# Variants of a nanobody against mosquito peptidyl-tRNA hydrolase

The nanobody covers one face of a glutamate-rich helix on peptidyl-tRNA hydrolase from Culicidae (mosquitoes), together with the neighbouring strand and loops. This surface mixes charged side chains with a small nonpolar patch.

Target sequence: MNLLKSVVKAVAGPTKMVLVVRSDLGLKKGKIASQCAHAAVMCYVRSASVNESMLKRWLVQGQPKIVVKVDDLEGMERIAELAAEKKVVAEIVRDAGRTQVQSGTETVLGLGPDSAEVIDSLAGHLKLM

Starting nanobody: QVQLQESGGGLVQAGGSLRLSCTTSGRTSDIRAISWFRQAPGEEREFVGAIFLSSGRTYYADSVKGRFTISRDNAKNTFYLQMNSLKTEDTAVYYCAALVIYVDISAGGSYRYWGQGTQVTVSS

Modelled complex:
């Protein structure tokens, strides 16, 4: 198992998915977890359609995911715009209004999965949750 | 639904300038970006440039960088393509298109809503 993971990493390079959470919303831990899970599923579905080979690389590598924070909506949308320009899968989770925020509130941005290099060019400057 | 209408096309001499307009109507709150594409006879539709509505950031195809500028009239739901230093290669039907989700801005397949097109002809 460890040898196979090492061989995949050496041949294809590292991949990751990044989940970008708005820190200005004050979301509690359970809400953050559910919204990040939603974003990851949305990224999976989109990637299966538009970037299947990258998705398979990420799956083989153990689905590495990093959760980071961004200060506000403007910062989150700027990253989403850059992802669209760079052709990286970007999915925005909108809250259904069942919790502490208004319906339609953009809570989490999911990026990728994609090469770690490309993901870092979009979100490498953001701090971990 | 979103409706888009281009205007301002015409005949211009090489080296000249022309400004195209794209007026948006309908459910304009769904629009994430407005983009311009062009298509010459017998060729595939080509990305020209885009403006993102949230940030105002613009992106351009290499073939038009430095010559074309996209801008927005905030009061009128109107977007402009200013084309300077025109070349005969710029002759095409120009289309504006609306992006409603954050996907590849340079791919025509990313766009759900399109205008009817306006002809630009650059004579030597």
């Amino acid at each position: 198992m460890n040898l196979l993971k090492s061989v995949v990493k050496a041949v294809a390079g590292p991949t990751k998915m990044v989940l970008v959470v708005r820190s200005d919303l004050g979301l509690k831990k359970g809400k953050i977890a559910s919204q990040c899970a939603h974003a990851a599923v949305m990224c999976y579905v989109r990637s299966a359609s538009v970037n299947e080979s990258m998705l398979k690389r990420w799956l083989v590598q153990g689905q590495p995911k990093i959760v980071v924070k961004v200060d506000d909506l403007e910062g989150m949308e700027r990253i989403a715009e850059l992802a669209a320009e760079k052709k990286v899968v970007a999915e925005i989770v909108r809250d259904a209004g069942r919790t502490q925020v208004q319906s339609g509130t953009e809570t989490v941005l999911g990026l990728g999965p994609d090469s770690a290099e490309v993901i870092d060019s979009l979100a490498g400057h953001l701090k971990l949750m | 639904q979103v409706q888009l209408q281009e205007s301002g096309g015409g005949l211009v001499q090489a080296g000249g300038s022309l400004r195209l307009s794209c007026t948006t109507s309908g459910r304009t709150s769904d629009i994430r970006a407005i983009s311009w594409f062009r298509q010459a006879p017998g060729e595939e539709r080509e990305f020209v440039g885009a403006i993102f509505l949230s940030s105002g950031r613009t992106y351009y195809a290499d073939s038009v960088k430095g010559r074309f500028t996209i801008s927005r009239d905030n009061a009128k739901n109107t977007f402009y393509l200013q084309m300077n230093s025109l070349k005969t290669e710029d002759t095409a039907v120009y289309y504006c298109a609306a992006l409603v989700i954050y996907v590849d801005i340079s791919a025509g397949g990313s766009y759900r809503y399109w205008g009817q097109g306006t002809q630009v002809t650059v004579s030597s």

Numbering runs sequentially along each chain and does not follow an antibody scheme. The target's helix presents E74, E77, R78, A80, E81, A84 and E85. Beside it, I92 and R94 lie on a strand, and K87 and E106 lie in loops. The nanobody meets this site with its three binding loops, CDR1, CDR2 and CDR3.

All structures and binding effects here are model predictions, and experiments might show something different. Each trial makes its replacements in the running best, initially the starting nanobody, and is compared with it.

Trial 1. V103R replaces a CDR3 valine that only grazes the target's R46 and A84. Predicted binding is greatly improved, and the variant becomes the running best. The new arginine lies against target R46 and forms a salt bridge with target E91. Its longer reach and the new charge pair probably outweigh the cost of bringing two positive groups together.

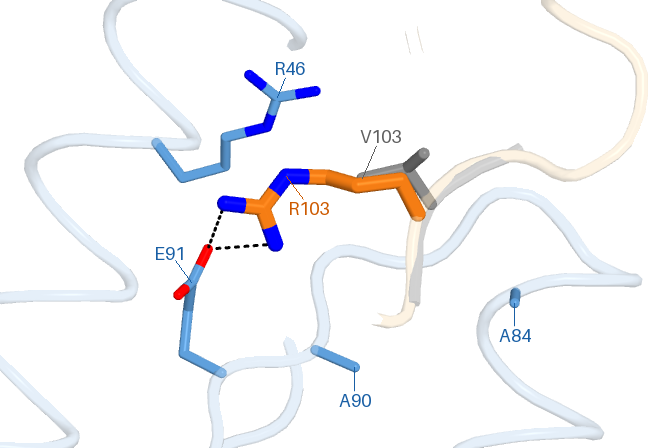
V103R is shown with the old side chain in gray, the new one in orange and target residues R46, A84, A90 and E91 in blue. In every panel, a dashed line is a polar contact in that particular model; the description keeps to bonds found in a majority of the models.

Trial 2. F52Y/I105L changes two loops. In CDR2, F52 rests on target E81 and A84, while I105 in CDR3 touches target A84 and E85 and shares a backbone-to-backbone hydrogen bond with A84. The pair is predicted to impair binding severely and is set aside. No reliable pose emerges. An added hydroxyl or a differently branched side chain could disturb the fit around A84, but this trial cannot separate the two.

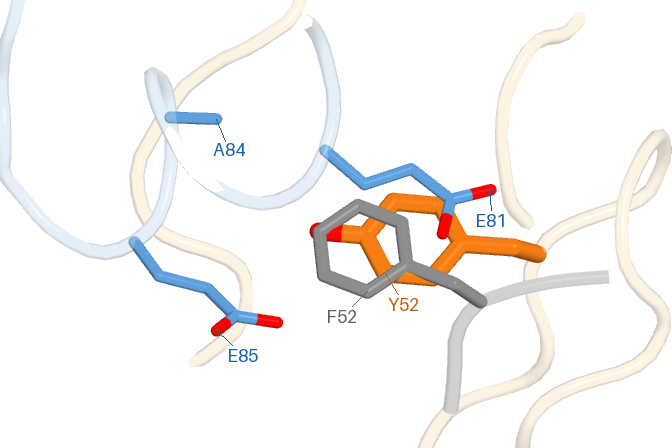
F52Y is shown beside target E81, A84 and E85.

Trial 3. F52D puts aspartate in place of the ring that covers target E81 and A84. Predicted binding is sharply reduced, and F52 stays. The variant cannot be placed on the target with confidence. A likely reason is that it gives up a broad packing surface and brings a negative charge to an already acidic helix.

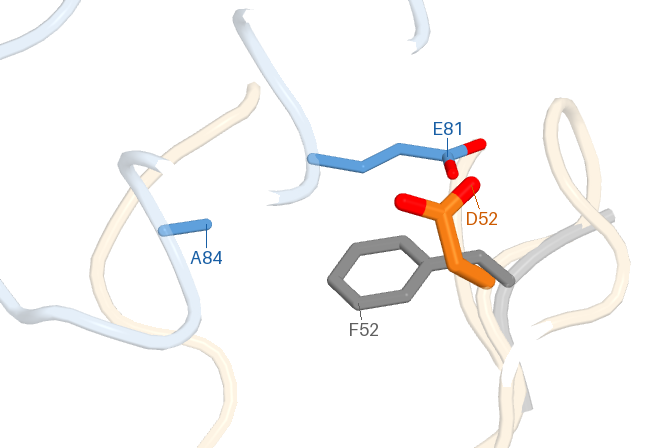
F52D is laid onto the earlier design's pose, next to target E81 and A84.

Trial 4. S55H replaces a CDR2 serine that hydrogen-bonds to target E81 through both its backbone and its side chain. The variant underperforms by a wide margin in silico and is not kept. Histidine hydrogen-bonds to target E74 and E81 and lies against E74, E77 and R78, while the binder's S54 gains contact with E77. These added contacts do not explain the loss, although the close, double hold of a small residue on E81 may be hard to replace.

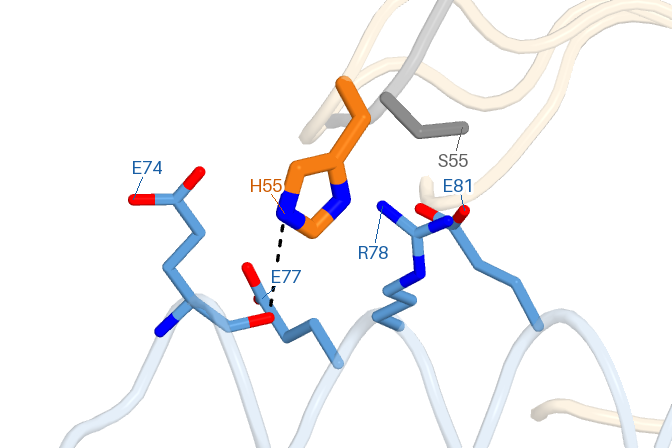
S55H appears with target E74, E77, R78 and E81.

Trial 5. R27L/Y102R alters a CDR1 arginine with no lasting target contact and a CDR3 tyrosine seated on target A80, E81 and I92. The result is a much poorer predicted binder, so neither replacement is kept. Its position on the target is uncertain. Exchanging a ring for a charged side chain over the nonpolar patch is the more obvious suspect, but an effect of R27L cannot be excluded.

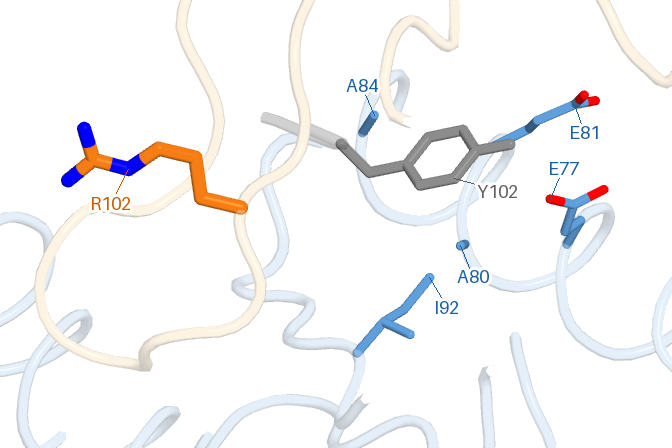
Y102R is overlaid on the earlier pose, among target E77, A80, E81, A84 and I92.

Trial 6. R32G removes a CDR1 side chain that forms a salt bridge with target E106 and sits near the like charge of target R94. The replacement is predicted to diminish binding greatly, and the running best stands. No dependable complex is obtained. Loss of the salt bridge, perhaps with a looser loop, seems to cost more than any relief from repulsion returns.

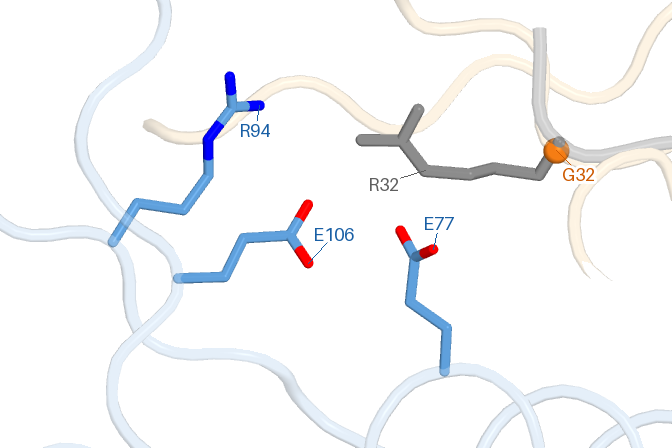
R32G is laid onto the earlier pose, facing target E77, R94 and E106.

Trial 7. R103T shortens the CDR3 arginine that lies against target R46 and pairs with target E91. Predicted binding is reduced, so arginine is retained. Threonine only brushes target R46 and A84, much as valine does, though the binder's S54 picks up contact with target E77. A short, neutral side chain probably cannot engage the charged residues at this edge of the site.

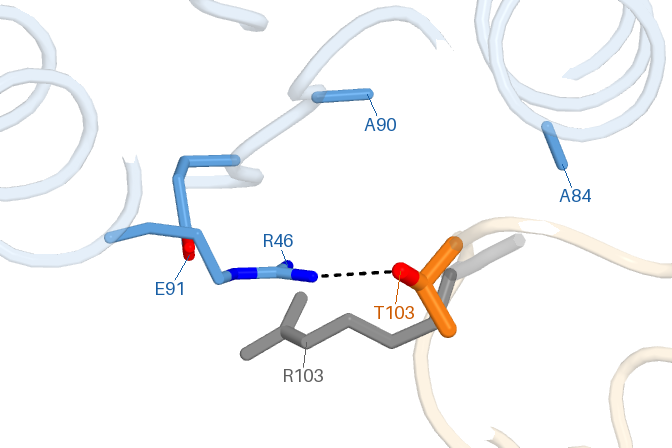
R103T is shown with target R46, A84, A90 and E91.

Trial 8. Y102F/I105Y takes the hydroxyl off the ring lying on target A80, E81 and I92, and enlarges the residue touching target A84 and E85. In silico the variant underperforms heavily, and it is dropped. It has no trustworthy pose to inspect. Tyrosine may be too bulky at binder position 105, where the backbone approaches the helix closely, or the hydroxyl at 102 may matter.

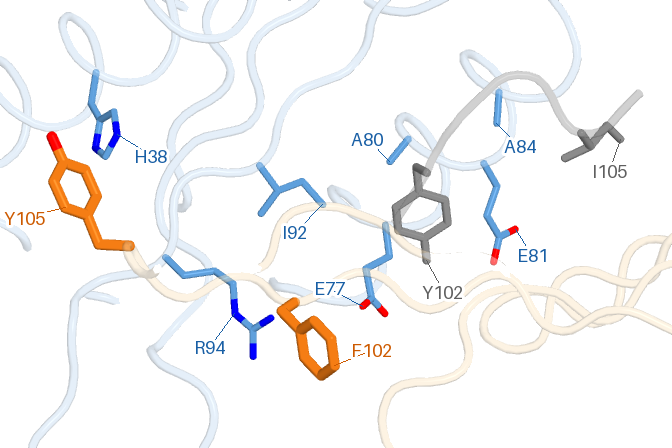
Y102F/I105Y is overlaid on the earlier pose, with target residues including A80, E81, A84 and I92.

Trial 9. F52L swaps the ring on target E81 and A84 for a smaller nonpolar side chain. This is a far poorer predicted binder, and phenylalanine remains. The binding geometry is unresolved. Since leucine adds no charge, the result suggests that nonpolar character alone is insufficient here and that the size or flat face of a ring matters.

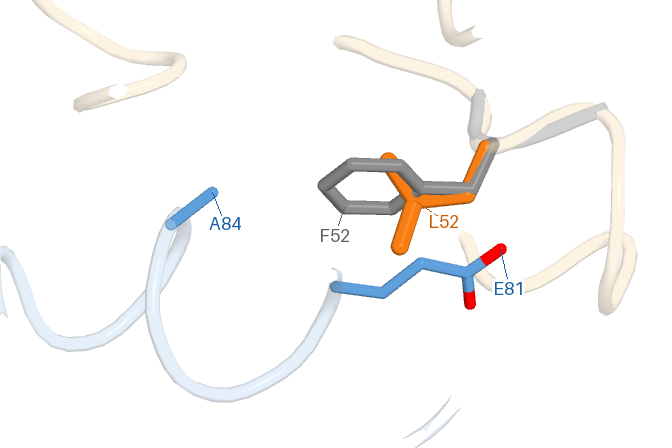
F52L is placed on the earlier pose beside target E81 and A84.

Trial 10. I101R replaces a CDR3 isoleucine that makes no consistent contact with the target. It is predicted to boost binding and joins V103R in the running best. The arginine makes no consistent contact either, so direct interactions do not account for the gain. Extra positive charge near an acidic surface is one possible contribution.

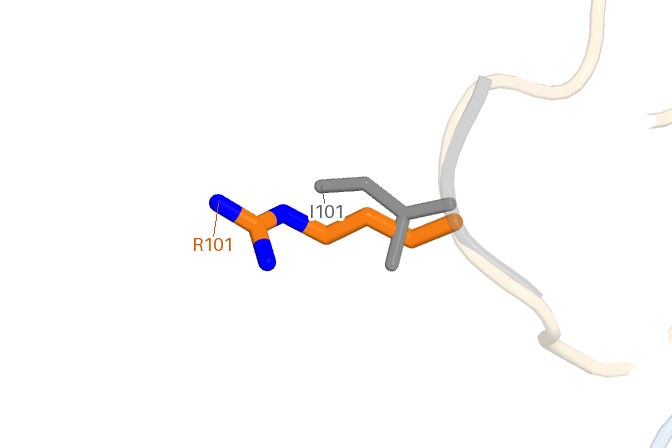
I101R is shown with no target residue close enough to be drawn.

Trial 11. R32G is tried again, now with R101 present, and removes the same arginine that pairs with target E106 near R94. Predicted binding is again greatly reduced, and R32 stays. Once more the pose is unreliable. The added arginine in CDR3 apparently cannot substitute for a charge positioned in CDR1.

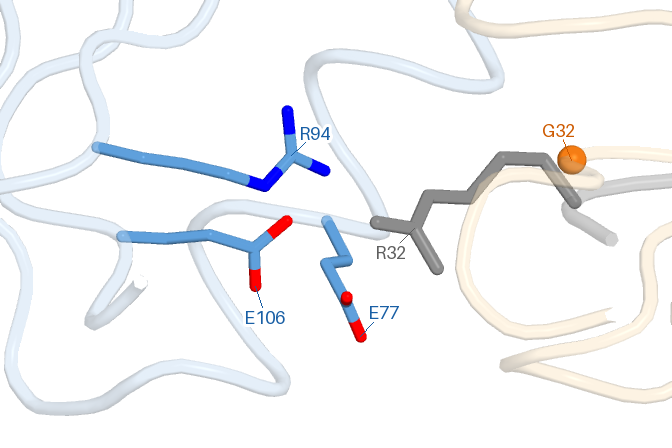
R32G appears with target E77, R94 and E106.

Trial 12. R32W puts a large aromatic side chain in place of that salt-bridge partner of target E106. The replacement is predicted to impair binding strongly and is discarded. No convincing placement is found. With both glycine and tryptophan faring badly, the position probably depends on arginine's charge and reach more than on bulk.

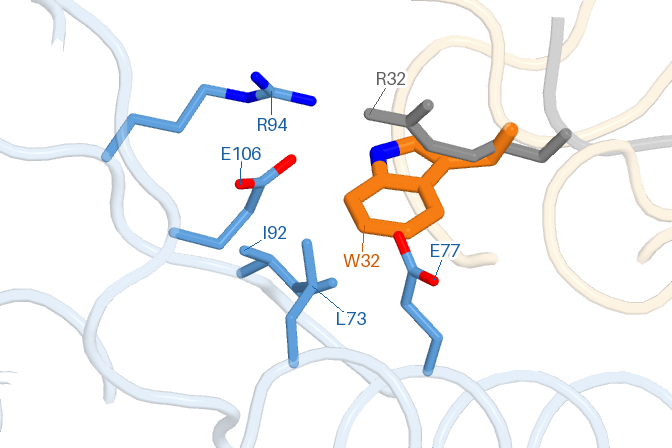
R32W is shown among target L73, E77, I92, R94 and E106.

Trial 13. S106T/G108I changes two CDR3 residues, a serine hydrogen-bonded to target K87 and a glycine with no stable target contact. The variant outperforms the running best in silico and takes its place. T106 keeps the bond to K87, and I108 makes no regular contact. Elsewhere, binder R32 gains a salt bridge with target E77, binder R57 gains one with E85, and the backbone of binder S54 bonds to E81. The binder's I105 loses its contact with E85. The two branched residues may stiffen CDR3 and shift how the nanobody sits, but neither can be credited alone.

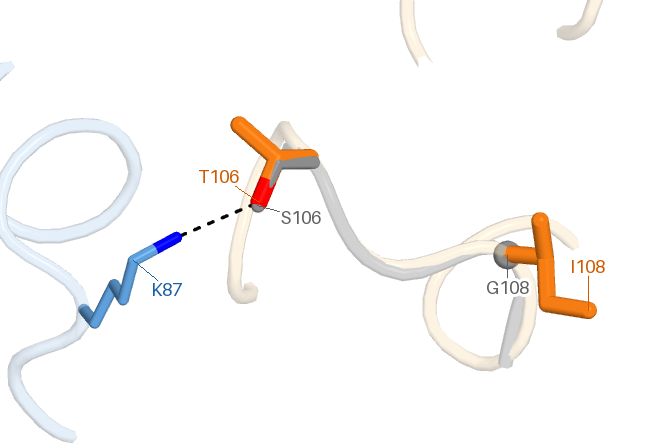
S106T/G108I is shown with target K87.

Trial 14. S55Y/T106Q replaces two small hydrogen-bonding residues, the serine at target E81 and the threonine at target K87. Predicted binding is much reduced, leaving the running best as it is. Y55 leans on target E74 and R78, and Q106 on K87, without the former hydrogen bonds. Binder R32 and S54 lose their polar links to target E77, S54 trades its backbone bond to E81 for a side-chain one, and binder I105 regains contact with E85. Larger side chains plausibly disrupt the polar network along the helix. That would fit S55H, though T106Q may share the blame.

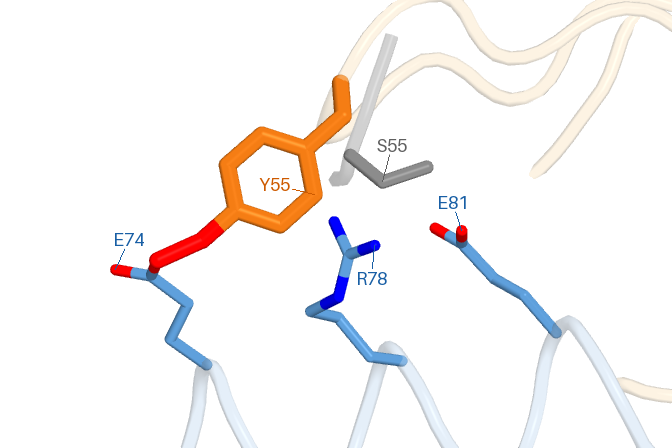
S55Y appears beside target E74, R78 and E81.

Trial 15. R103D reverses the charge of a residue that, in the current running best, lies against target R46 but no longer pairs with target E91. Predicted binding is essentially unchanged, and R103 is kept. The aspartate forms a salt bridge with R46, while the binder's R101 forms one with E91. With both charges on offer from the target, this edge seems able to accept either sign at position 103, at least when R101 is present.

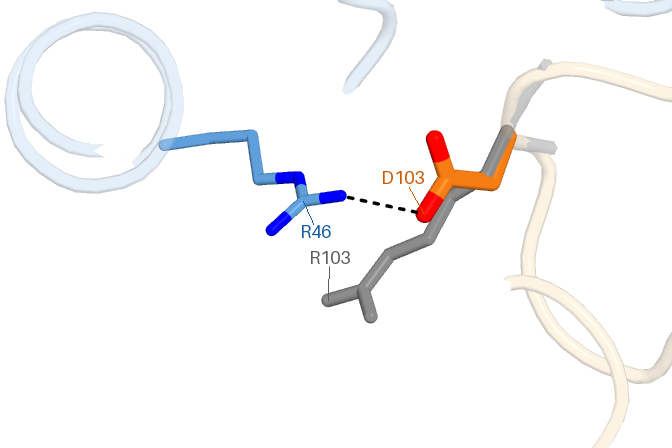
R103D is shown next to target R46.

Trial 16. R32N/R103Y replaces the arginine bridging target E77 and E106 near R94, and the arginine resting on target R46. Together they are predicted to diminish binding steeply, and neither is carried forward. N32 has no persistent contact, whereas Y103 touches target V50, K87, V88 and V89 and hydrogen-bonds to the V50 backbone. Binder R101 pairs with target E91 close to R46, binder F52 reaches E85, and binder S54 loses its backbone bond to E81. The missing R32 salt bridges are the likeliest cause, given the other replacements there, although this pair does not isolate them.

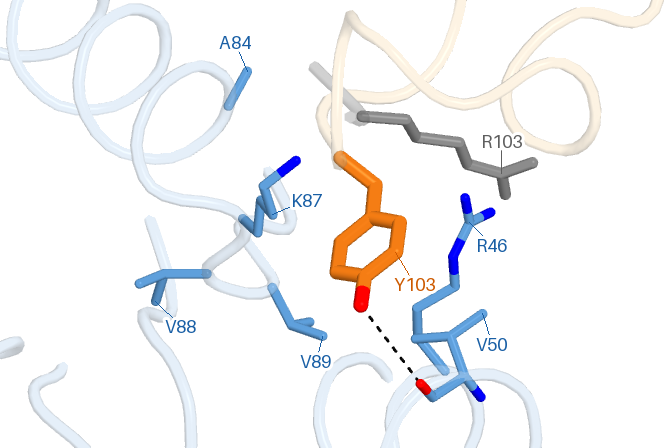
R103Y is shown with target R46, V50, A84, K87, V88 and V89.

Trial 17. F52W/I105L enlarges the ring on target E81 and A84 and reshapes the residue that touches A84 and bonds to its backbone. The variant performs about equally in silico, so the running best is retained. W52 keeps both contacts and adds packing and a hydrogen bond with target E85. L105 preserves the hold on A84 and also touches E85, while binder S54 loses its backbone bond to E81. Gains and losses may cancel. Tolerance of I105L here points toward F52Y as the difficulty in trial 2, though the surrounding sequence differs.

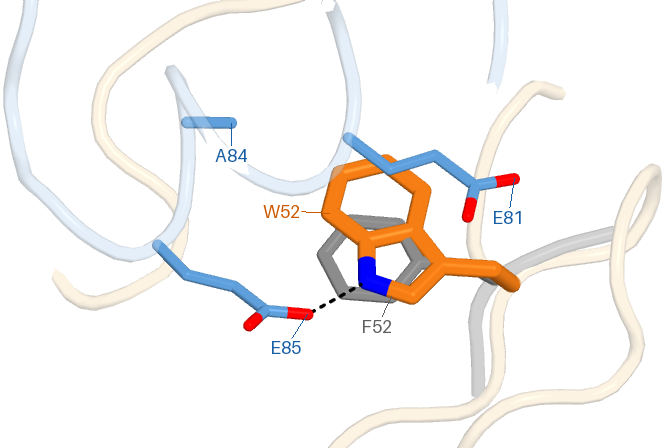
F52W appears with target E81, A84 and E85.

The best design overall is the variant from trial 13, which carries I101R/V103R/S106T/G108I. It is a far better predicted binder than the start, and its interface is modelled with confidence.

Final nanobody: QVQLQESGGGLVQAGGSLRLSCTTSGRTSDIRAISWFRQAPGEEREFVGAIFLSSGRTYYADSVKGRFTISRDNAKNTFYLQMNSLKTEDTAVYYCAALVRYRDITAIGSYRYWGQGTQVTVSS

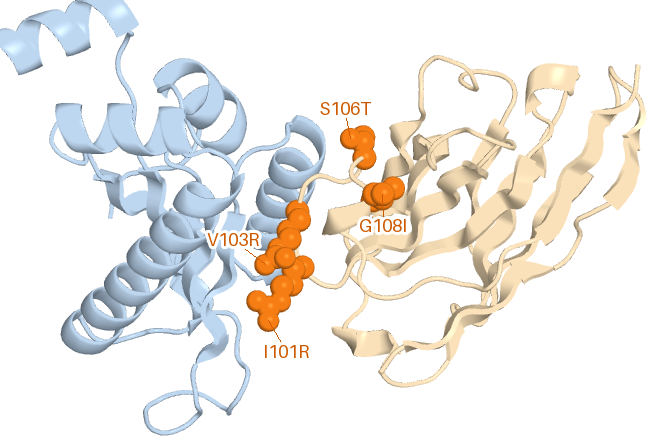
The whole final complex is shown with the target in pale blue, the binder in pale orange and the side chains that differ from the start as orange spheres.

Against this target, the predictions favor aromatic packing at the centre of the site, surrounded by well-placed polar groups. Binder position 52 suits phenylalanine over target E81 and A84, with tryptophan tolerated alongside I105L. Binder Y102 covers target A80, E81 and I92, and an aliphatic residue at 105 sits where the two backbones meet at A84. Around this centre, the favored designs keep arginine at 32 for target E77 and E106, serines at 54 and 55 for E77 and E81, and arginine at 57 for E85. Binder D104 and a small hydroxyl-bearing residue at 106 hold target K87. Positions 54, 57 and 104 are never varied, so their roles rest on modelled contacts alone.

At the edge near target R46 and E91, the predictions prefer arginine to valine or threonine at binder position 103, and aspartate does about as well in a design carrying R101. They also favor R101 itself and the T106/I108 pair, for less direct reasons. They disfavor removing R32, putting leucine or aspartate at 52, and placing a bulky ring at 55, even when it adds contacts. Tyrosine at 52 or 105 and replacements of Y102 also call for caution, although each is seen only alongside another change.